Mutating a minibinder against a CREG-like beta-barrel protein

The target was a CREG-like beta-barrel domain-containing protein from Bdellovibrionota.

Target sequence, possibly one domain of the protein: MTTNEQWNTALELLENCREGILSTHSLDVPGYPFGSLTPYALDQNNRPVILISAIAQHTKNLITNPKVCLTVAETADTQNKQALARLSFMADAELVSKDQDTFDRYFARFPESRAYFGTHDFAFYRLNPVRLRFIGGFGKIFWIEKEALK

Starting minibinder sequence: SLSERAAELAELVKKGGYLEALDIVADASGKKGELDEEAFEKVRKEYGLSEETINTLRELVSFILQV

Predicted complex (target, then binder):
């Protein structure tokens, strides 16, 4: 597979999923990862964007150490879950400010989030890619370098 | 869905003028890492809130803390 075909395969999974497991560096249990279920949307450059509260554990973790991994996976009712495609999106988290296009994309995907966004200290974070790991069926196993994301 | 329920609760809190009470119990619960029932009781008494309103606040804080 070419670099473009590899990225397009991973992007299709990112577009078809609506949430993943966000891995962050635990403040409460130092040296251990913390996993949290996290809805996301894609910005105009196909970077994941999440809406999270300042009091949530994963938010406290990623403010202190912005190195994260978003893991997304196909869901199906199967006895062989290891055949399902999955992507590890290793990234640096960045606070998003003054980016109305990104906010509009998130709210188009999660319109109900407008209501609770205004109730407490929620903020948007972008996941800037470092390196991606795709694992799928039929021997589709590859790394995607950040330069391939377009 | 949980997100849709949270949106309904947020609208009730906004319409009732309870955003200050929400902030107090959410901040206390965030520091504790779980629902701070002492904070909820203090807010209930101080603001004269019904049990239904306290439960609305409790559910919304639970949504905020789920991660």
């Amino acid at each position: 597979m070419t670099t473009n075909e590899q990225w397009n395969t991973a992007l299709e999974l990112l577009e078809n999923c609506r949430e993943g497991i966000l891995s962050t560096h635990s403040l409460d249990v130092p040296g251990y990862p913390f996993g949290s279920l996290t809805p996301y949307a894609l910005d105009q450059n196909n970077r994941p964007v999440i809406l999270i509260s300042a009091i949530a554990q994963h938010t406290k973790n990623l403010i202190t150490n912005p190195k994260v991994c978003l893991t997304v996976a196909e869901t199906a009712d199967t006895q062989n879950k290891q055949a399902l495609a999955r992507l590890s999106f290793m990234a640096d988290a960045e606070l998003v400010s003054k980016d109305q296009d990104t906010f509009d994309r998130y709210f188009a995907r999660f319109p109900e989030s407008r209501a609770y966004f205004g109730t407490h200290d929620f903020a948007f974070y972008r996941l800037n890619p470092v390196r991606l790991r795709f694992i799928g069926g039929f021997g589709k196993i590859f790394w995607i370098e950040k330069e391939a994301l377009k | 869905s949980l997100s849709e329920r949270a949106a309904e609760l947020a609208e009730l809190v906004k319409k009732g003028g309870y955003l200050e009470a929400l902030d107090i119990v959410a901040d206390a619960s965030g520091k504790k890492g779980e629902l701070d029932e002492e904070a909820f009781e203090k807010v209930r008494k101080e603001y004269g809130l019904s049990e239904e309103t306290i439960n609305t606040l409790r559910e919304l804080v639970s949504f905020i803390l789920q991660v």

Every structure and every effect on binding described here was computed, not measured in an experiment.

Trial 1 applied A6P + V67N to the starting design, which served as the baseline, and computed binding fell sharply. The binder's A6, in helix 1, had only grazed target Y116. Its terminal V67 had rested against target S36 and H58, with a backbone hydrogen bond to Q57. The variant could not be placed reliably, so its contacts were unknown. Proline may have disrupted the helix, or asparagine may have been too polar to replace valine.

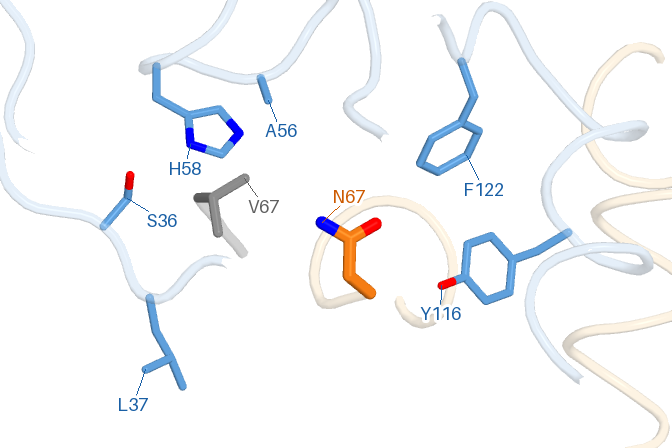
V67N laid onto the baseline's pose, with the old side chain in gray, the new one in orange, and target residues including S36 and H58 in blue. Each close-up shows one of several predicted models, with close polar atoms joined by dashes; only those that persist from model to model count as bonds in the text.

Trial 2, D27E + L65F, came out far behind in the prediction. In the baseline, D27 on binder helix 2 hydrogen-bonded to target H120 while lying near the negatively charged target D121, and L65 on helix 4 leaned on target I55. No dependable bound structure emerged. Glutamate kept the negative charge on a longer arm and phenylalanine added bulk, so either could have spoiled the fit.

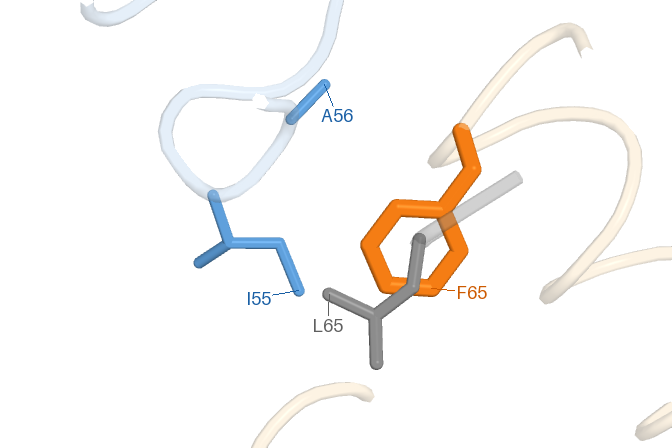
L65F beside target I55 and A56.

In trial 3, A26M + F63Y was predicted to weaken binding. Binder A26, on helix 2, had sat against target H120, and F63, on helix 4, against target Y116. The new arrangement was uncertain. Methionine may have needed more room than alanine left, or tyrosine's hydroxyl may have lacked a partner.

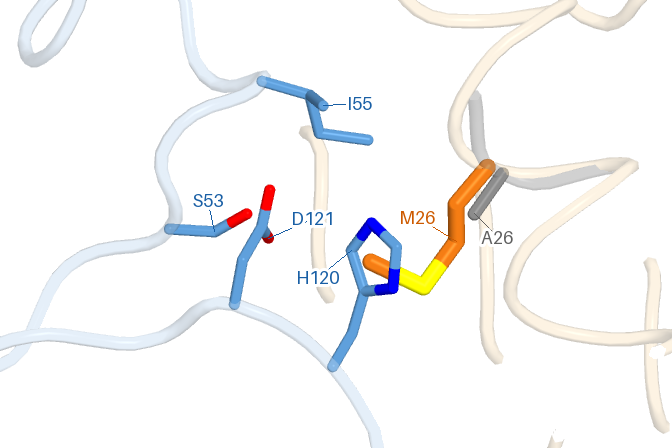
A26M overlaid on the baseline's pose, near target S53, I55, H120 and D121.

Trial 4 made the single mutation Q66D, and computed binding dropped steeply. Binder Q66, at the end of helix 4, had no consistent contact with the target, and the variant had no trustworthy placement, so contacts did not explain the loss. Aspartate is a poor helix former and might have unsettled the neighboring binder residues that did touch the target.

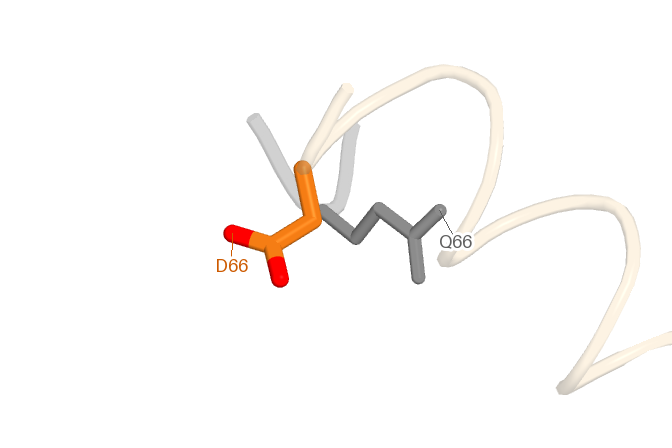
Q66D, with no target residue near enough to be drawn.

Trial 5, A26Q, was predicted to weaken binding greatly. Where the binder's small alanine had met target H120, there was now a long polar side chain, and the complex could not be modelled with confidence. Since the variant carrying methionine here had also lost ground, limited space at position 26 seemed a reasonable inference.

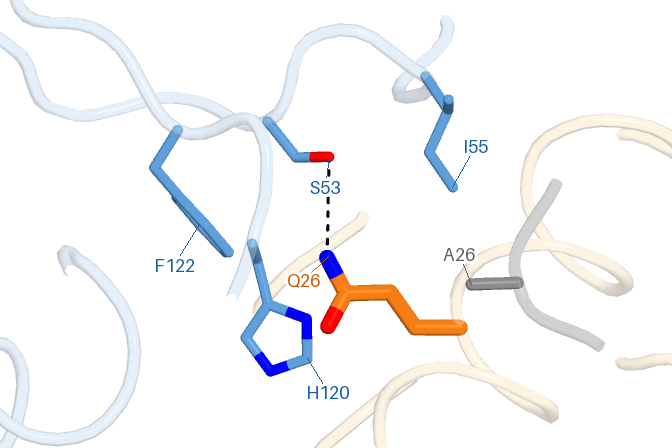
A26Q among target S53, I55, H120 and F122.

With E4L + A6T, trial 6 finished well behind the baseline in the prediction. Both binder residues lay on helix 1 at the fringe of the interface, E4 brushing target E112 and A6 brushing target Y116. Such light contacts offered little explanation, and the variant's position was unresolved. Threonine, like proline, suits a helix less well than alanine, which may have contributed.

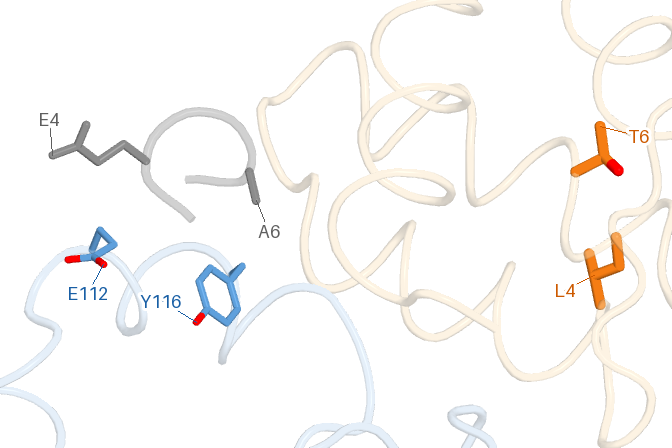
E4L + A6T superimposed on the baseline's pose, with target E112 and Y116.

Trial 7 introduced F63R, and computed binding went down by a wide margin. The binder's phenylalanine had lain against target Y116, whereas the arginine variant found no convincing pose. Both this result and the earlier pair containing F63Y were consistent with a site that preferred a wholly nonpolar ring.

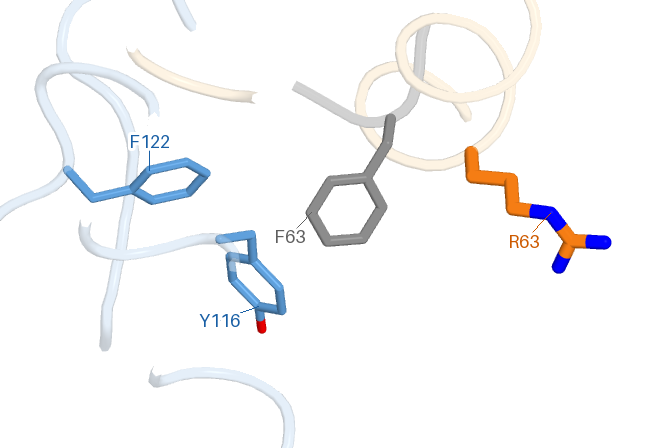
F63R laid onto the baseline's pose, next to target Y116 and F122.

In trial 8, V67T was predicted to weaken binding severely. The binder's terminal valine had touched target S36 and H58 and bonded through its backbone to Q57, but threonine's contacts could not be established. The two side chains have nearly the same shape, with a hydroxyl replacing a methyl. Polarity was therefore a plausible cause, as it may have been with asparagine.

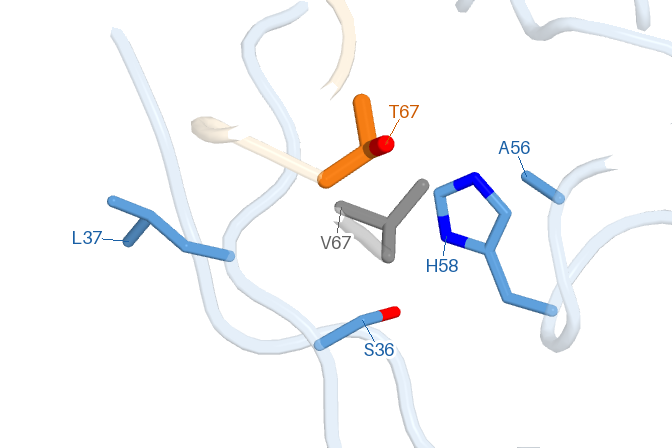
V67T near target S36, L37, A56 and H58.

Trial 9, K14N, also fell far behind in the prediction. From binder helix 1, K14 had hydrogen-bonded to the backbone of target A115 and lain against G118. The variant gave no reliable complex. Asparagine can donate hydrogen bonds too, but it is uncharged and may have been too short to reach.

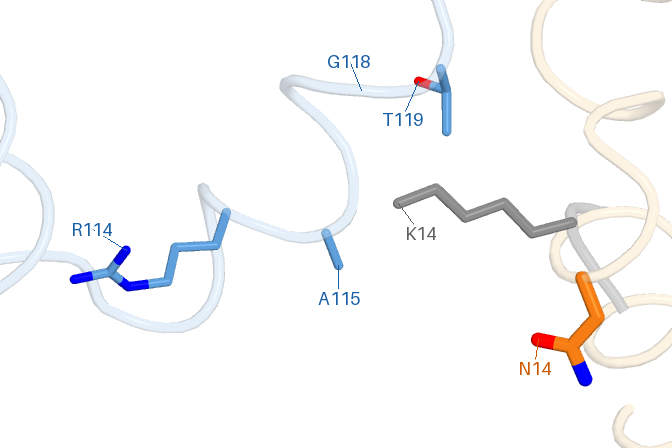
K14N overlaid on the baseline's pose, with target R114, A115, G118 and T119.

Trial 10 combined A7I + A10Q, and computed binding declined heavily. These alanines on binder helix 1 had faced the target, A7 meeting its E112 and A10 its A115 and Y116. Alanine lets two helices approach closely, so larger residues may have forced them apart, though the variant's placement was too uncertain to show this.

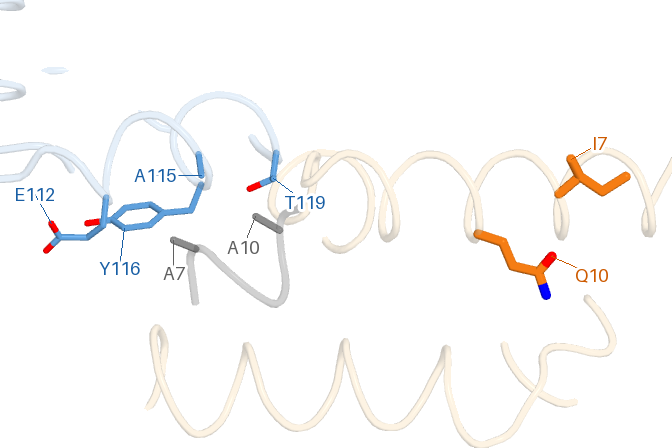
A7I + A10Q laid onto the baseline's pose, facing target E112, A115, Y116 and T119.

In trial 11, G30D + I64M was predicted to strengthen binding, and it became the new baseline. On binder helix 2, D30 kept glycine's backbone hydrogen bond to target K60, while adding a salt bridge to that lysine and contact with target I55. On helix 4, M64 retained isoleucine's contacts with target I55 and F122, reached H120, and made a backbone hydrogen bond to S53. Elsewhere, binder F63 gained contact with target F122, and binder K14 lost its contact with target G118. Flexible, unbranched methionine may have fitted this largely nonpolar patch better, but the trial could not divide the credit between the mutations.

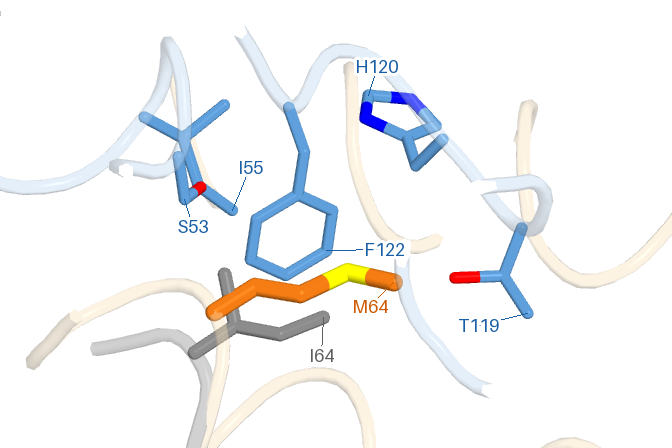
I64M among target S53, I55, T119, H120 and F122.

Trial 12 added A7F to this baseline and came out far behind in the prediction. The binder's new ring kept alanine's contact with target E112 and reached A115, while binder A6 settled against target Y116. However, binder S3 lost its hydrogen bond to target E112, and binder L19 and L22 came away from target T119. The bulky ring seemed to gain local contact at the expense of the wider fit.

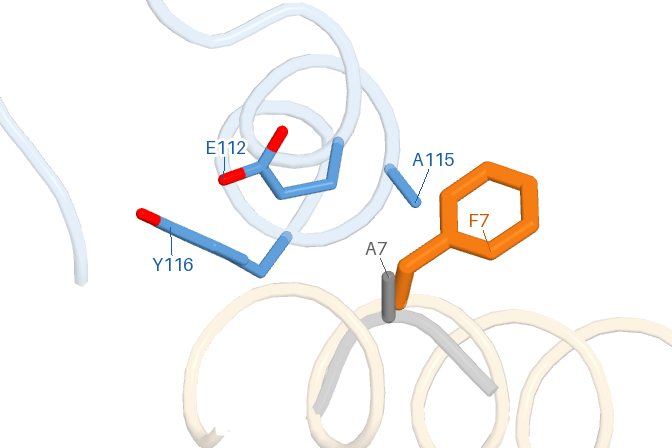
A7F beside target E112, A115 and Y116.

Trial 13, K14M + V61R, sent computed binding sharply down. Methionine's side chain could not replace the hydrogen bond from binder K14 to the backbone of target A115. On helix 4, V61 had only skimmed target I55, and arginine brought bulk and charge to that position. Either mutation could have been responsible, and no credible bound arrangement was available to inspect.

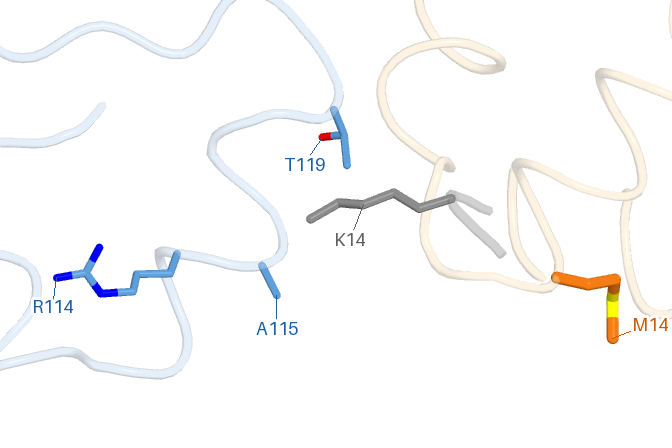
K14M superimposed on the baseline's pose, near target R114, A115 and T119.

In trial 14, L22F was predicted to weaken binding substantially. The leucine on binder helix 2 had nestled against target T119, which phenylalanine hardly reached. Binder L19 also lost contact with T119, and binder A26 with target H120. The rigid ring probably disturbed how this helix lay along the target loop.

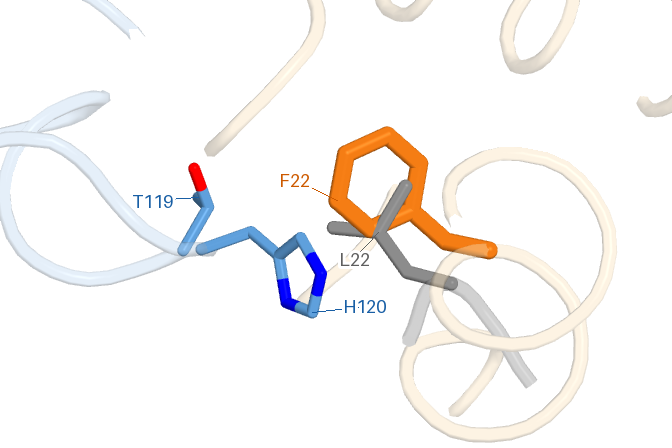
L22F with target T119 and H120.

Trial 15, A6M + A10I, trailed the baseline by a long way in the prediction. Binder M6 pressed against target Y116 and F122, where alanine had only grazed Y116, and I10 added target T119 to its Y116 contact. Binder V67 also gained target F122. But on helix 1, S3 and K14 lost their hydrogen bonds to target E112 and A115, E11 left target A115, and E4 came near the like charge of target E112. Extra nonpolar contact apparently did not make up for the disturbed polar interactions.

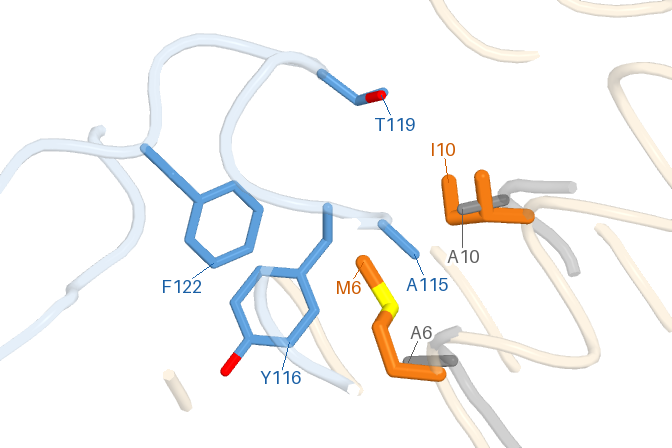
A6M + A10I facing target A115, Y116, T119 and F122.

Trial 16 made A21P + D30G, and computed binding went up, so both mutations were carried forward. Restoring the binder's glycine removed the salt bridge to target K60 and the contact with target I55, while preserving the backbone hydrogen bond to K60. Position 21, on binder helix 2, had no lasting target contact as either alanine or proline. The contacts did not explain the gain, although proline might have altered the helix's shape. The salt bridge was evidently dispensable in this combination.

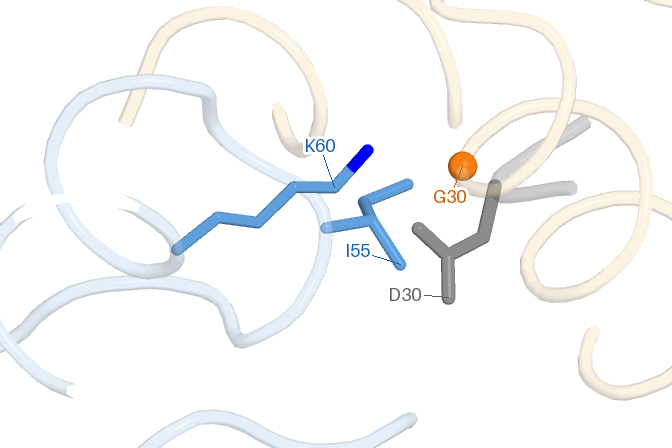
D30G beside target I55 and K60.

In trial 17, T56V + L60F left computed binding about the same, and the baseline was kept. Both sat on binder helix 4, where position 56 made no regular target contact before or after. L60 had only brushed target T119, whereas F60 engaged Y116, T119 and F122. Meanwhile, binder L22 lost target T119, and binder D27 lost both its hydrogen bond to target H120 and its unfavorable proximity to D121. The gains and losses may have cancelled.

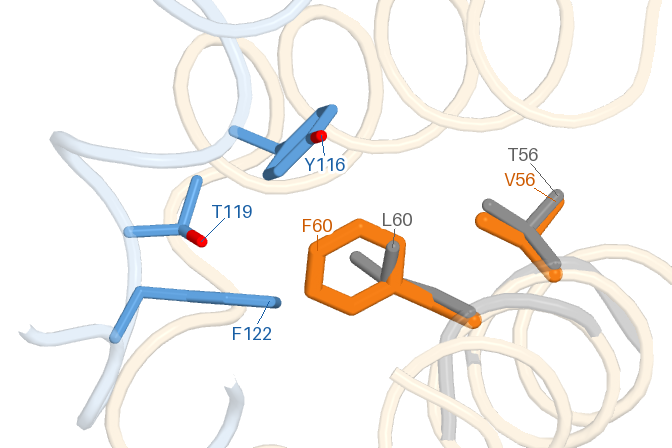
T56V + L60F with target Y116, T119 and F122.

Trial 18, D23S, came out ahead in the prediction and was kept. The aspartate on binder helix 2 had rested against target H120 and hydrogen-bonded to it, while serine scarcely touched it. Losing those contacts did not account for an improvement. Possibly it helped to remove a negative charge from the vicinity of binder D27 and target D121, or to avoid stripping water from a carboxylate.

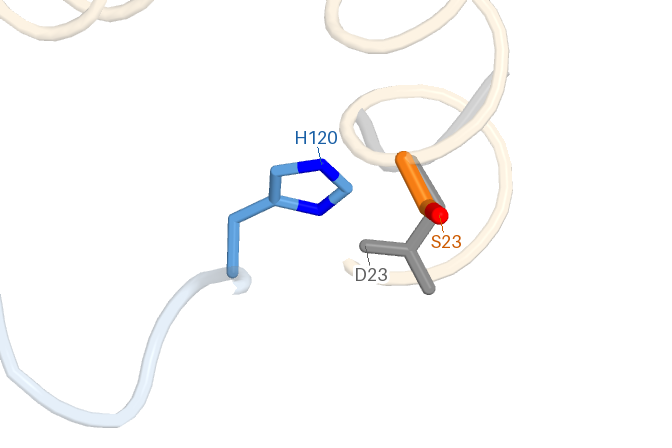
D23S next to target H120.

The best design overall carried A21P + D23S + I64M. It was predicted to bind far more strongly than the starting design, with a confidently modelled interface.

Final sequence: SLSERAAELAELVKKGGYLEPLSIVADASGKKGELDEEAFEKVRKEYGLSEETINTLRELVSFMLQV

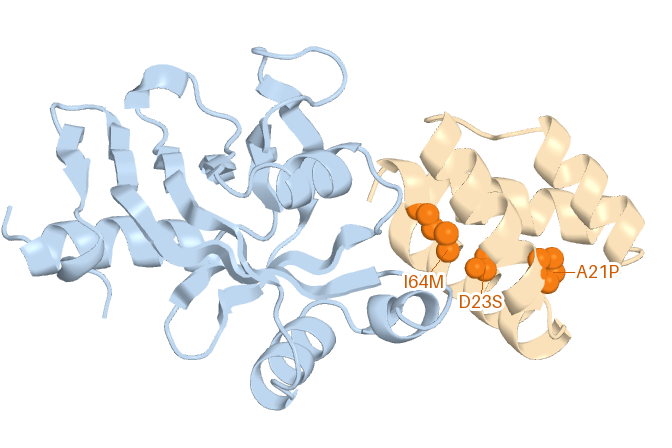
The whole final complex, with the target in pale blue, the binder in pale orange, and the side chains of A21P + D23S + I64M as orange spheres.

The predictions favored a binder with nonpolar side chains on and just after helix 4. In the final model, flexible M64 lay against target I55, T119, H120 and F122, aromatic F63 against Y116 and F122, and L60 and L65 against T119 and I55, respectively. The binder's terminal V67 now touched target F122 and made backbone hydrogen bonds to S53 and H58. M64 and P21 each arrived with another mutation, so their individual contributions remained uncertain.

Along binder helix 1, the predictions favored small alanines at positions 7 and 10, flanked by hydrogen bonds from S3 to target E112 and from the long K14 to target A115. On helix 2, they favored leucines at 19 and 22 against target T119, a small alanine at 26 against target H120, and serine over aspartate at 23. Binder D27 and the backbone of G30 supplied hydrogen bonds to target H120 and K60.

The changes to avoid, by these predictions, were extra bulk at binder positions 7, 22 and 26, and probably 10, polar or charged replacements at 63 and 67, loss of the lysine at 14, and aspartate at 66. Larger side chains often made new contacts with this target, but computed binding tended to suffer when the existing fit of helices 1 and 2 was lost in exchange.